Designing a minibinder against KhpA

The binder covers a mostly helical surface of the bacterial RNA-binding protein KhpA, where hydrophobic side chains lie among polar and charged ones. All structures and effects on binding described here are estimates from a structure prediction model, and none has been measured.

Target sequence: MFSPMTPKDFLSFIINALVSHEADVIIEQREDELGTLLTLKVNTQDMGTIIGKEGKTINAIRTVLRVYGSKMDARVNLKVIED

Starting binder, 87 residues: PNYEKVRIFVSALKDLAEENGKELTKKKKEKIGEAAFRGIMDIAESEGLSEEELEKLEKIFEDWRKNGISLLELFEQLEDFFDSLIN

Here is the predicted structure of the unmutated complex.
Amino acid sequence: MFSPMTPKDFLSFIINALVSHEADVIIEQREDELGTLLTLKVNTQDMGTIIGKEGKTINAIRTVLRVYGSKMDARVNLKVIED
Amino acid sequence: PNYEKVRIFVSALKDLAEENGKELTKKKKEKIGEAAFRGIMDIAESEGLSEEELEKLEKIFEDWRKNGISLLELFEQLEDFFDSLIN
């Protein structure tokens, strides 16, 4: 498994390591003129895990995606879907 | 080489591991370590680290895989590596 990962693949890898309900994870990708938008939906019981204390976890995930996307000149944004 | 960009990436991955470390299974810790390997090596190469520097990074990951150091110790060694290059 040495193929380059996309930002979506990298996000999936991280999220699946963090959540308890992997089957409920949905990640969608959309390209627009502002860049790549990834949307993330998780089981409600995993939402607290993804956000983390004072948003620390979700902010770290956003930082990871921003840096990883930059190697492909991609502006990557993450939106967490509530409900 | 843009060592600071890679250091930012390392630090963010460490934050994820620290925040969630008590709840991570052994398999999930291995997944995070392998994702870190792939991501950090990709970013380091893209940002211009030398072949010698990339080999040193690979050795840090080899030690993690072979010697059973913790995921947090792995990230600490990676932070130390980049801090030495920046300072």
């Amino acid at each position: 498994m040495f193929s380059p990962m996309t930002p979506k693949d990298f996000l999936s890898f991280i999220i699946n390591a963090l959540v308890s309900h992997e089957a409920d994870v949905i990640i969608e990708q959309r390209e627009d003129e502002l860049g790549t938008l990834l949307t993330l939906k998780v089981n409600t019981q995993d939402m607290g895990t993804i956000i983390g204390k004072e948003g620390k976890t979700i902010n770290a995930i956003r930082t990871v995606l921003r840096v990883y996307g930059s190697k492909m000149d991609a502006r990557v944004n993450l939106k967490v879907i509530e409900d | 080489p843009n060592y600071e960009k890679v250091r930012i990436f390392v630090s963010a991955l460490k934050d994820l591991a620290e925040e969630n470390g008590k709840e991570l299974t052994k398999k999930k810790k291995e997944k995070i370590g392998e994702a870190a390997f792939r991501g950090i090596m990709d970013i380091a190469e893209s940002e211009g680290l030398s072949e010698e520097e990339l080999e040193k990074l690979e050795k840090i990951f080899e030690d993690w895989r072979k010697n059973g150091i913790s995921l947090l110790e792995l990230f600490e060694q990676l932070e130390d590596f980049f801090d030495s290059l920046i300072n």

The binder's first helix lies along the target's K56 to Y68 stretch, while its second reaches target F2, F13, A17 and K71. Each candidate makes substitutions in the parent, the best design so far, and is compared with it.

The first candidate is R38G/S46A. Binder R38 rests against target F2 and M5, and S46 grazes target K71. The pair is computed to be strongly unfavorable. A46 settles against K71, but G38 holds no steady contact. Glycine probably both uncovers the target's N-terminal loop and loosens the binder's helix.

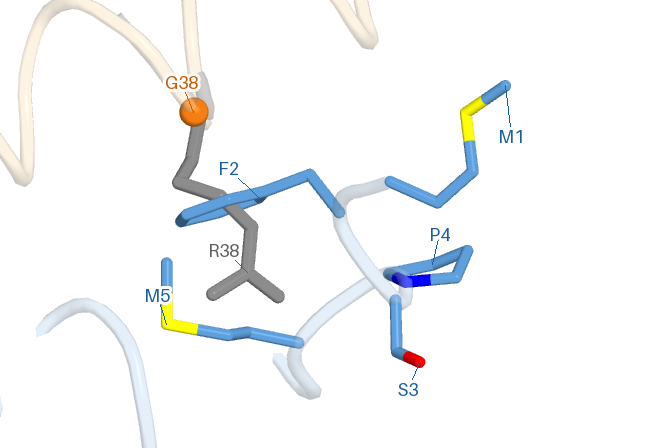
R38G near target F2 and M5, with the old side chain gray, the new one orange and target residues blue. Throughout, dashed lines are the polar contacts of just the one model drawn; the text follows the consensus of the predictions, so the two can differ.

In F9Q/L16I, the original F9 meets target F10, V64, V67 and Y68, while L16 lies against target I14, T57, A60 and I61. The prediction is essentially unchanged. Q9 keeps V64 and V67, and I16 keeps A60 and I61 while reaching L18. The ring at 9 seems dispensable, and isoleucine plausibly suits the same hydrophobic site as leucine.

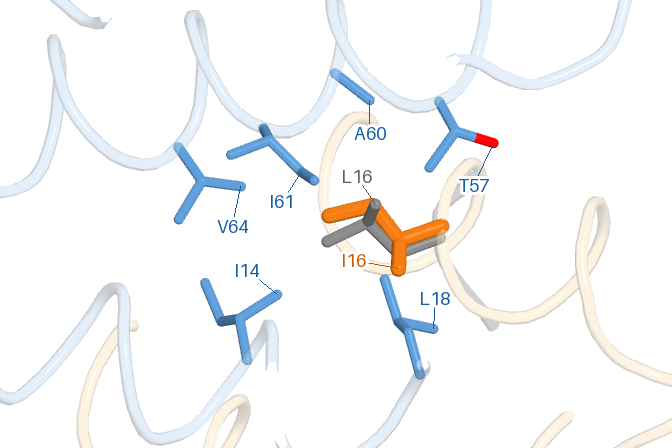
L16I among target I14, L18, A60 and I61.

L16F/E19H/S46E changes that leucine along with binder E19, which touches target K56, and S46, at the edge of target K71. It underperforms badly in silico. H19 and E46 stay by their lysines, but F16 trades all the leucine's partners for L18 alone, suggesting that the ring fits poorly.

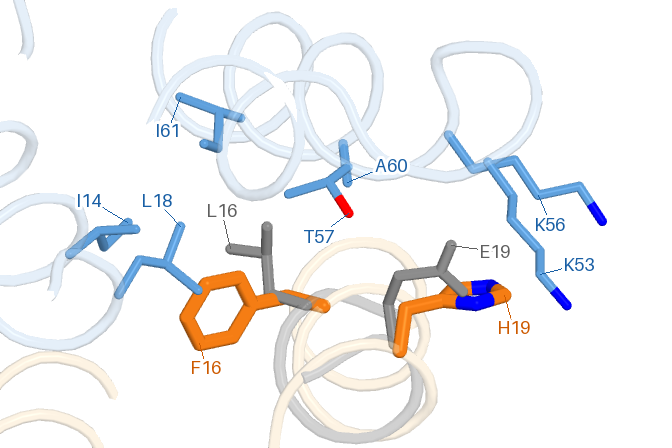
L16F and E19H near target L18, K56 and A60.

F9V/R38L replaces the ring beside target F10 and Y68 and the arginine over target F2 and M5. It comes out far behind in the prediction. V9 retains only V64 and V67, and L38 touches M5 and F13. Elsewhere, binder L16 slips off A60 and D42 off K71, so the shorter side chains may reseat both helices.

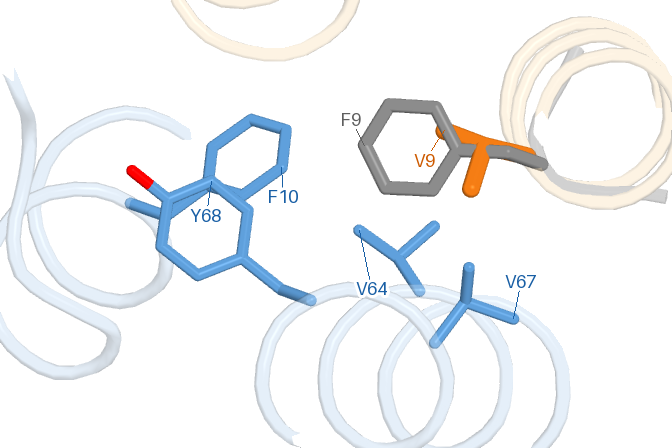
F9V with target F10, V64, V67 and Y68.

Next is K28I/A35F. Binder K28 hydrogen-bonds to the backbone of target N16 and V19, touches A17 and forms a salt bridge with E22; binder A35 faces target F13. The combination is expected to hurt. F35 adds M5 and F10, but I28 only brushes A17. The lost polar network probably outweighs the extra packing.

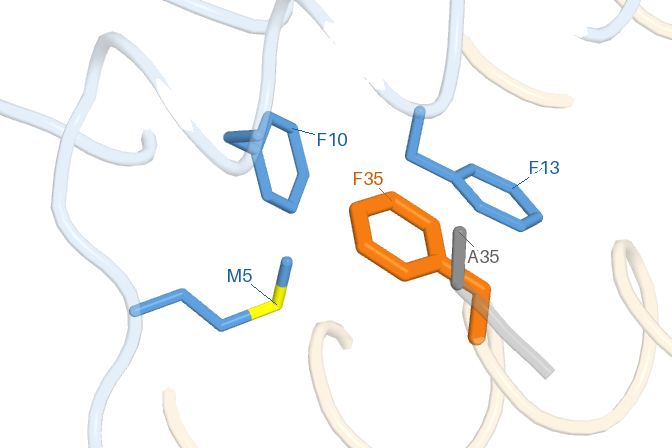
A35F beside target M5, F10 and F13.

A12P/D15N/D42Y alters A12, which sits on target T63, D15, which skims target A60, and D42, which hydrogen-bonds to target Y68 and touches K71. The computed effect is very unfavorable. P12 adds A60 and V64, N15 has no steady partner, and Y42 meets P4, Y68 and K71 without the hydrogen bond. Proline may well distort the first helix.

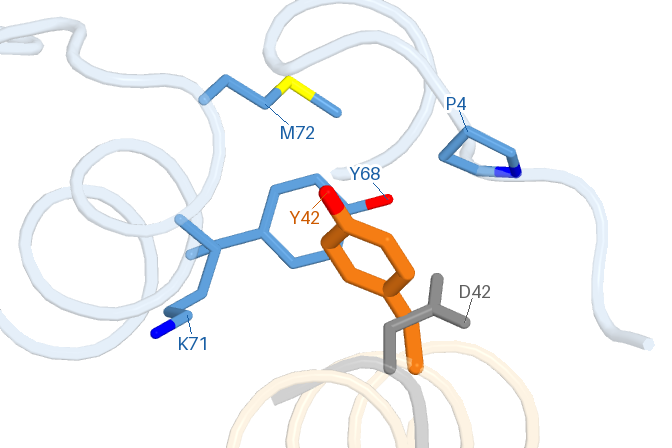
D42Y with target P4, Y68 and K71.

F9Y/D15W adds a hydroxyl to the ring facing target F10, V64, V67 and Y68, and enlarges the residue skimming target A60. This candidate falls far behind in the prediction. The model cannot place the binder reliably, so no contacts explain the result, though burying a hydroxyl could be costly.

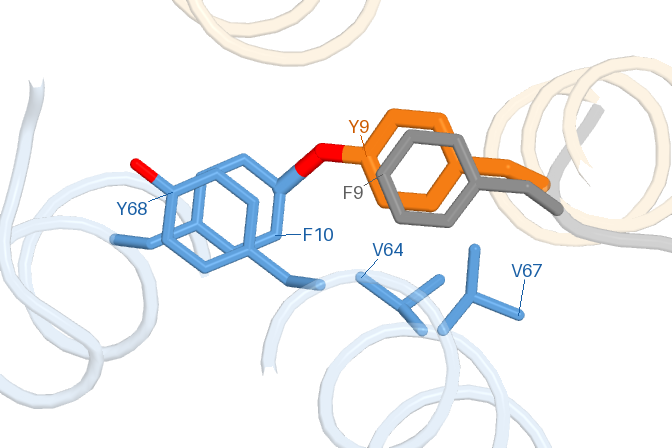
F9Y with target F10, V64 and Y68.

L16F/E19V revisits the leucine over target I14, T57, A60 and I61 and the glutamate beside target K56. It is expected to hurt a great deal. F16 touches I14, L18 and T57 but again misses A60 and I61. Binder V19 still meets K56, without a complementary charge. Poor fit and lost attraction could both contribute.

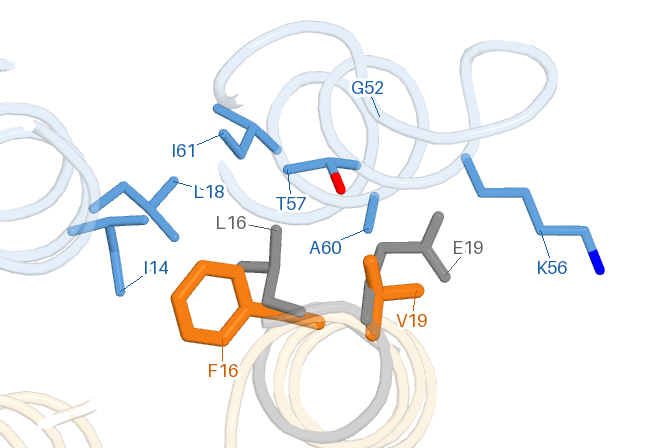
L16F and E19V near target I14, L18, K56 and T57.

F9L/E19L/R38Y replaces the binder's contacts with target F10 and Y68, with K56, and with F2 and M5, respectively. It underperforms in silico. L9 holds V64 and V67, L19 stays by K56, and Y38 shifts to M5 and F13. Binder I43 also loses V67, and a new salt bridge from D42 to K71 apparently does not compensate.

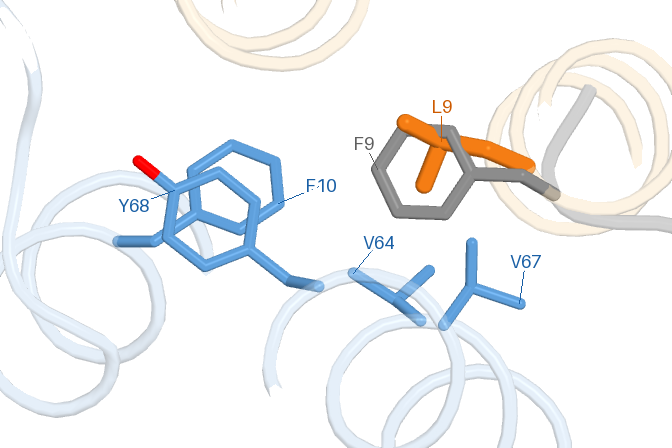
F9L with target F10, V64, V67 and Y68.

L16R/K28V/K31Q changes the leucine over target I14 and I61, the lysine paired with target E22, and K31, which leans on target F13. The prediction is strongly unfavorable. The binder adopts another pose, with R16 against M5, F10 and Y68, V28 without a steady partner and Q31 grazing V67. A charge in the hydrophobic site, together with lost polar anchoring, plausibly displaces it.

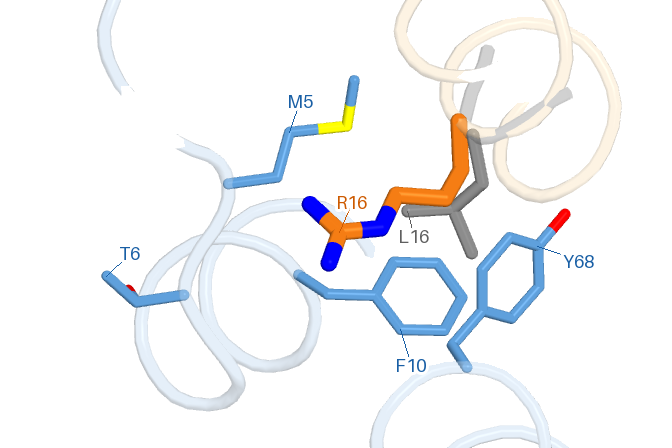
L16R near target M5, F10 and Y68, with the old binder laid onto the new pose.

In L16W/N20V/F37L, the same leucine changes along with N20, on target L18, and F37, which just reaches target F2. It comes out far behind in the prediction. W16 contacts I14, L18, A60 and I61, V20 adds T57, and L37 rests on F2. However, binder K5 and I43 both leave V67, as if the bulky indole pries the interface apart.

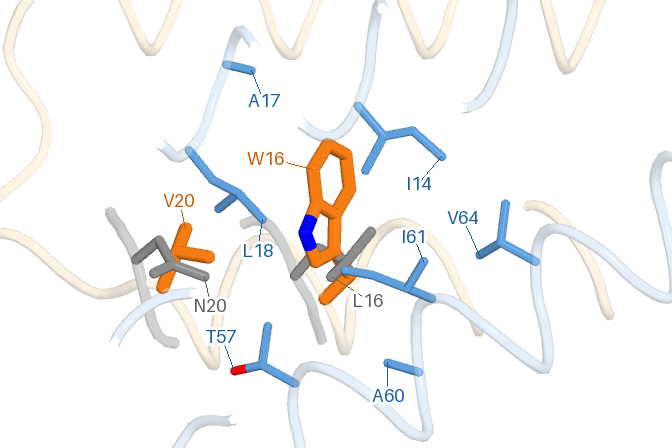
L16W and N20V with target I14, L18, T57 and I61.

D15V/N20H replaces the aspartate skimming target A60 and the asparagine on target L18. It outperforms the parent in silico. V15 packs against A60, while H20 touches L18, T49 and T57 and hydrogen-bonds to T57, although binder L16 loses I61. Valine likely suits alanine's methyl group, and histidine offers both a flat face and polar atoms. Both substitutions carry forward into the new parent.

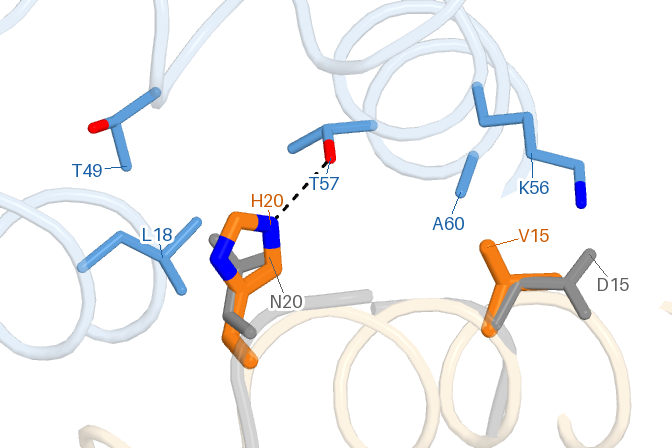
N20H and D15V with target L18, T49, T57 and A60.

F9N/E19V changes the ring against target F10, V64, V67 and Y68 and the glutamate, now in a salt bridge with target K56. It is expected to hurt substantially. N9 keeps only V67, and binder V19 merely brushes K56 and T57. Asparagine may be too short to cover V64 as glutamine does, and the salt bridge is gone.

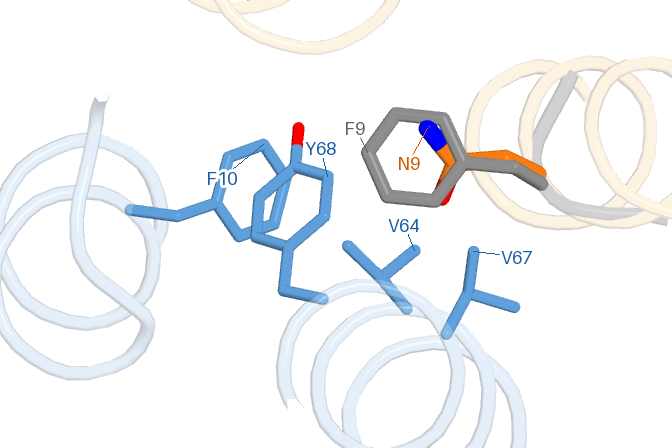
F9N with target F10, V64, V67 and Y68.

I8T/F9I/L57I changes that ring together with I8, which grazes target T63 and V67, and binder L57, a third-helix residue with no steady target contact. The set is computed to be favorable. T8 rests on V67, I9 covers V64 and V67, and I57 stays off the interface. Binder L13 gains F10, L16 regains I61 and I32 gains I14. The helices may seat more closely, though no single substitution can be credited. This candidate becomes the parent.

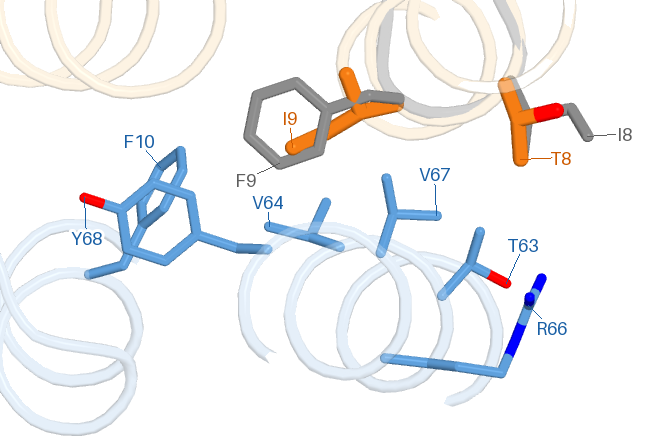
F9I and I8T near target T63, V64 and V67.

A12Q/V15I/E19D alters A12, on target A60 and T63, V15, on A60, and E19, now only loosely near target K56 and T57. It comes out behind in the prediction. Q12 adds V64, while I15 and D19 keep their predecessors' partners. Binder I9 trades V64 for Y68, T8 loses V67 and L13 loses F10, suggesting that glutamine crowds its neighbors.

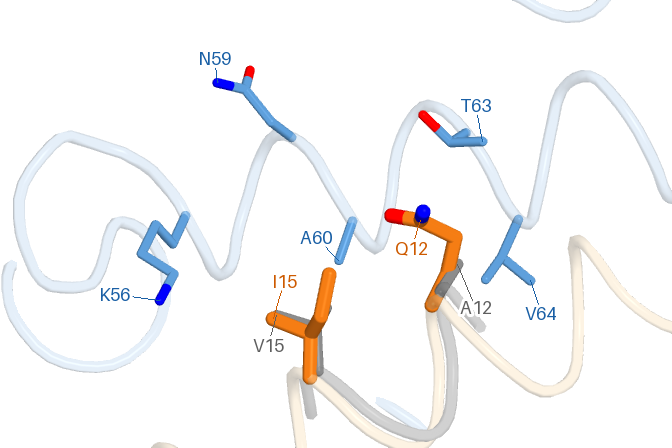
A12Q and V15I near target A60, T63 and V64.

K5Q/D42H replaces K5, which touches target V67 and hydrogen-bonds to S70, and D42, which hydrogen-bonds to target Y68 and touches K71. It performs about like the parent in silico. Q5 only grazes V67, and H42 lies against Y68 and M72. Both hydrogen bonds disappear, as does binder R38's contact with F2, but a new salt bridge from binder E47 to K71 may offset this. The parent stays.

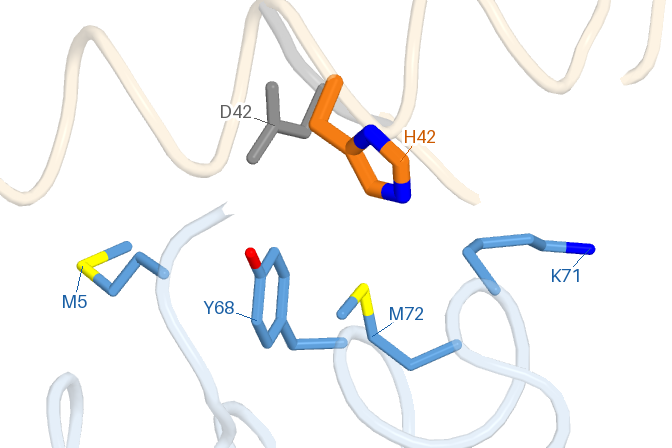
D42H with target Y68, K71 and M72.

The best design overall carries I8T/F9I/D15V/N20H/L57I. It comes out far ahead of the start in the prediction, with a confidently modelled interface.

Final binder: PNYEKVRTIVSALKVLAEEHGKELTKKKKEKIGEAAFRGIMDIAESEGLSEEELEKIEKIFEDWRKNGISLLELFEQLEDFFDSLIN

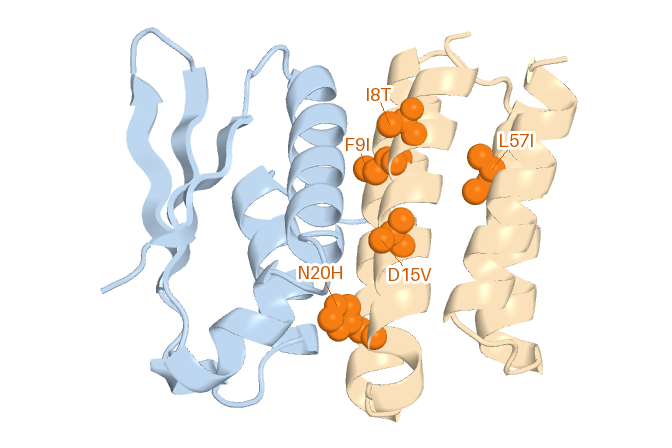
The final complex, with the target pale blue, the binder pale orange and the side chains that differ from the start as orange spheres.

The predictions favor compact, mostly hydrophobic side chains along the binder's first helix: leucine or isoleucine at 16 over target A60 and I61, leucine at 13 against F10 and V64, alanine at 12 and valine at 15. Isoleucine at 9, with threonine at 8, covers V64 and V67, although results at 9 vary with the accompanying substitutions. Histidine at 20 adds packing and a hydrogen bond at target T57.

On the second helix, the predictions favor keeping K28 for target E22 and the nearby backbone, R38 over the N-terminal loop, I32 against I14 and A17, and I43 against V67, Y68 and K71. Positions 5 and 42 appear to tolerate some polar alternatives. Rings or arginine at 16, proline or glutamine at 12, tyrosine or asparagine at 9, and replacements for E19, K28 or R38 occur only in candidates predicted to do worse. They are best avoided, though none is tested alone.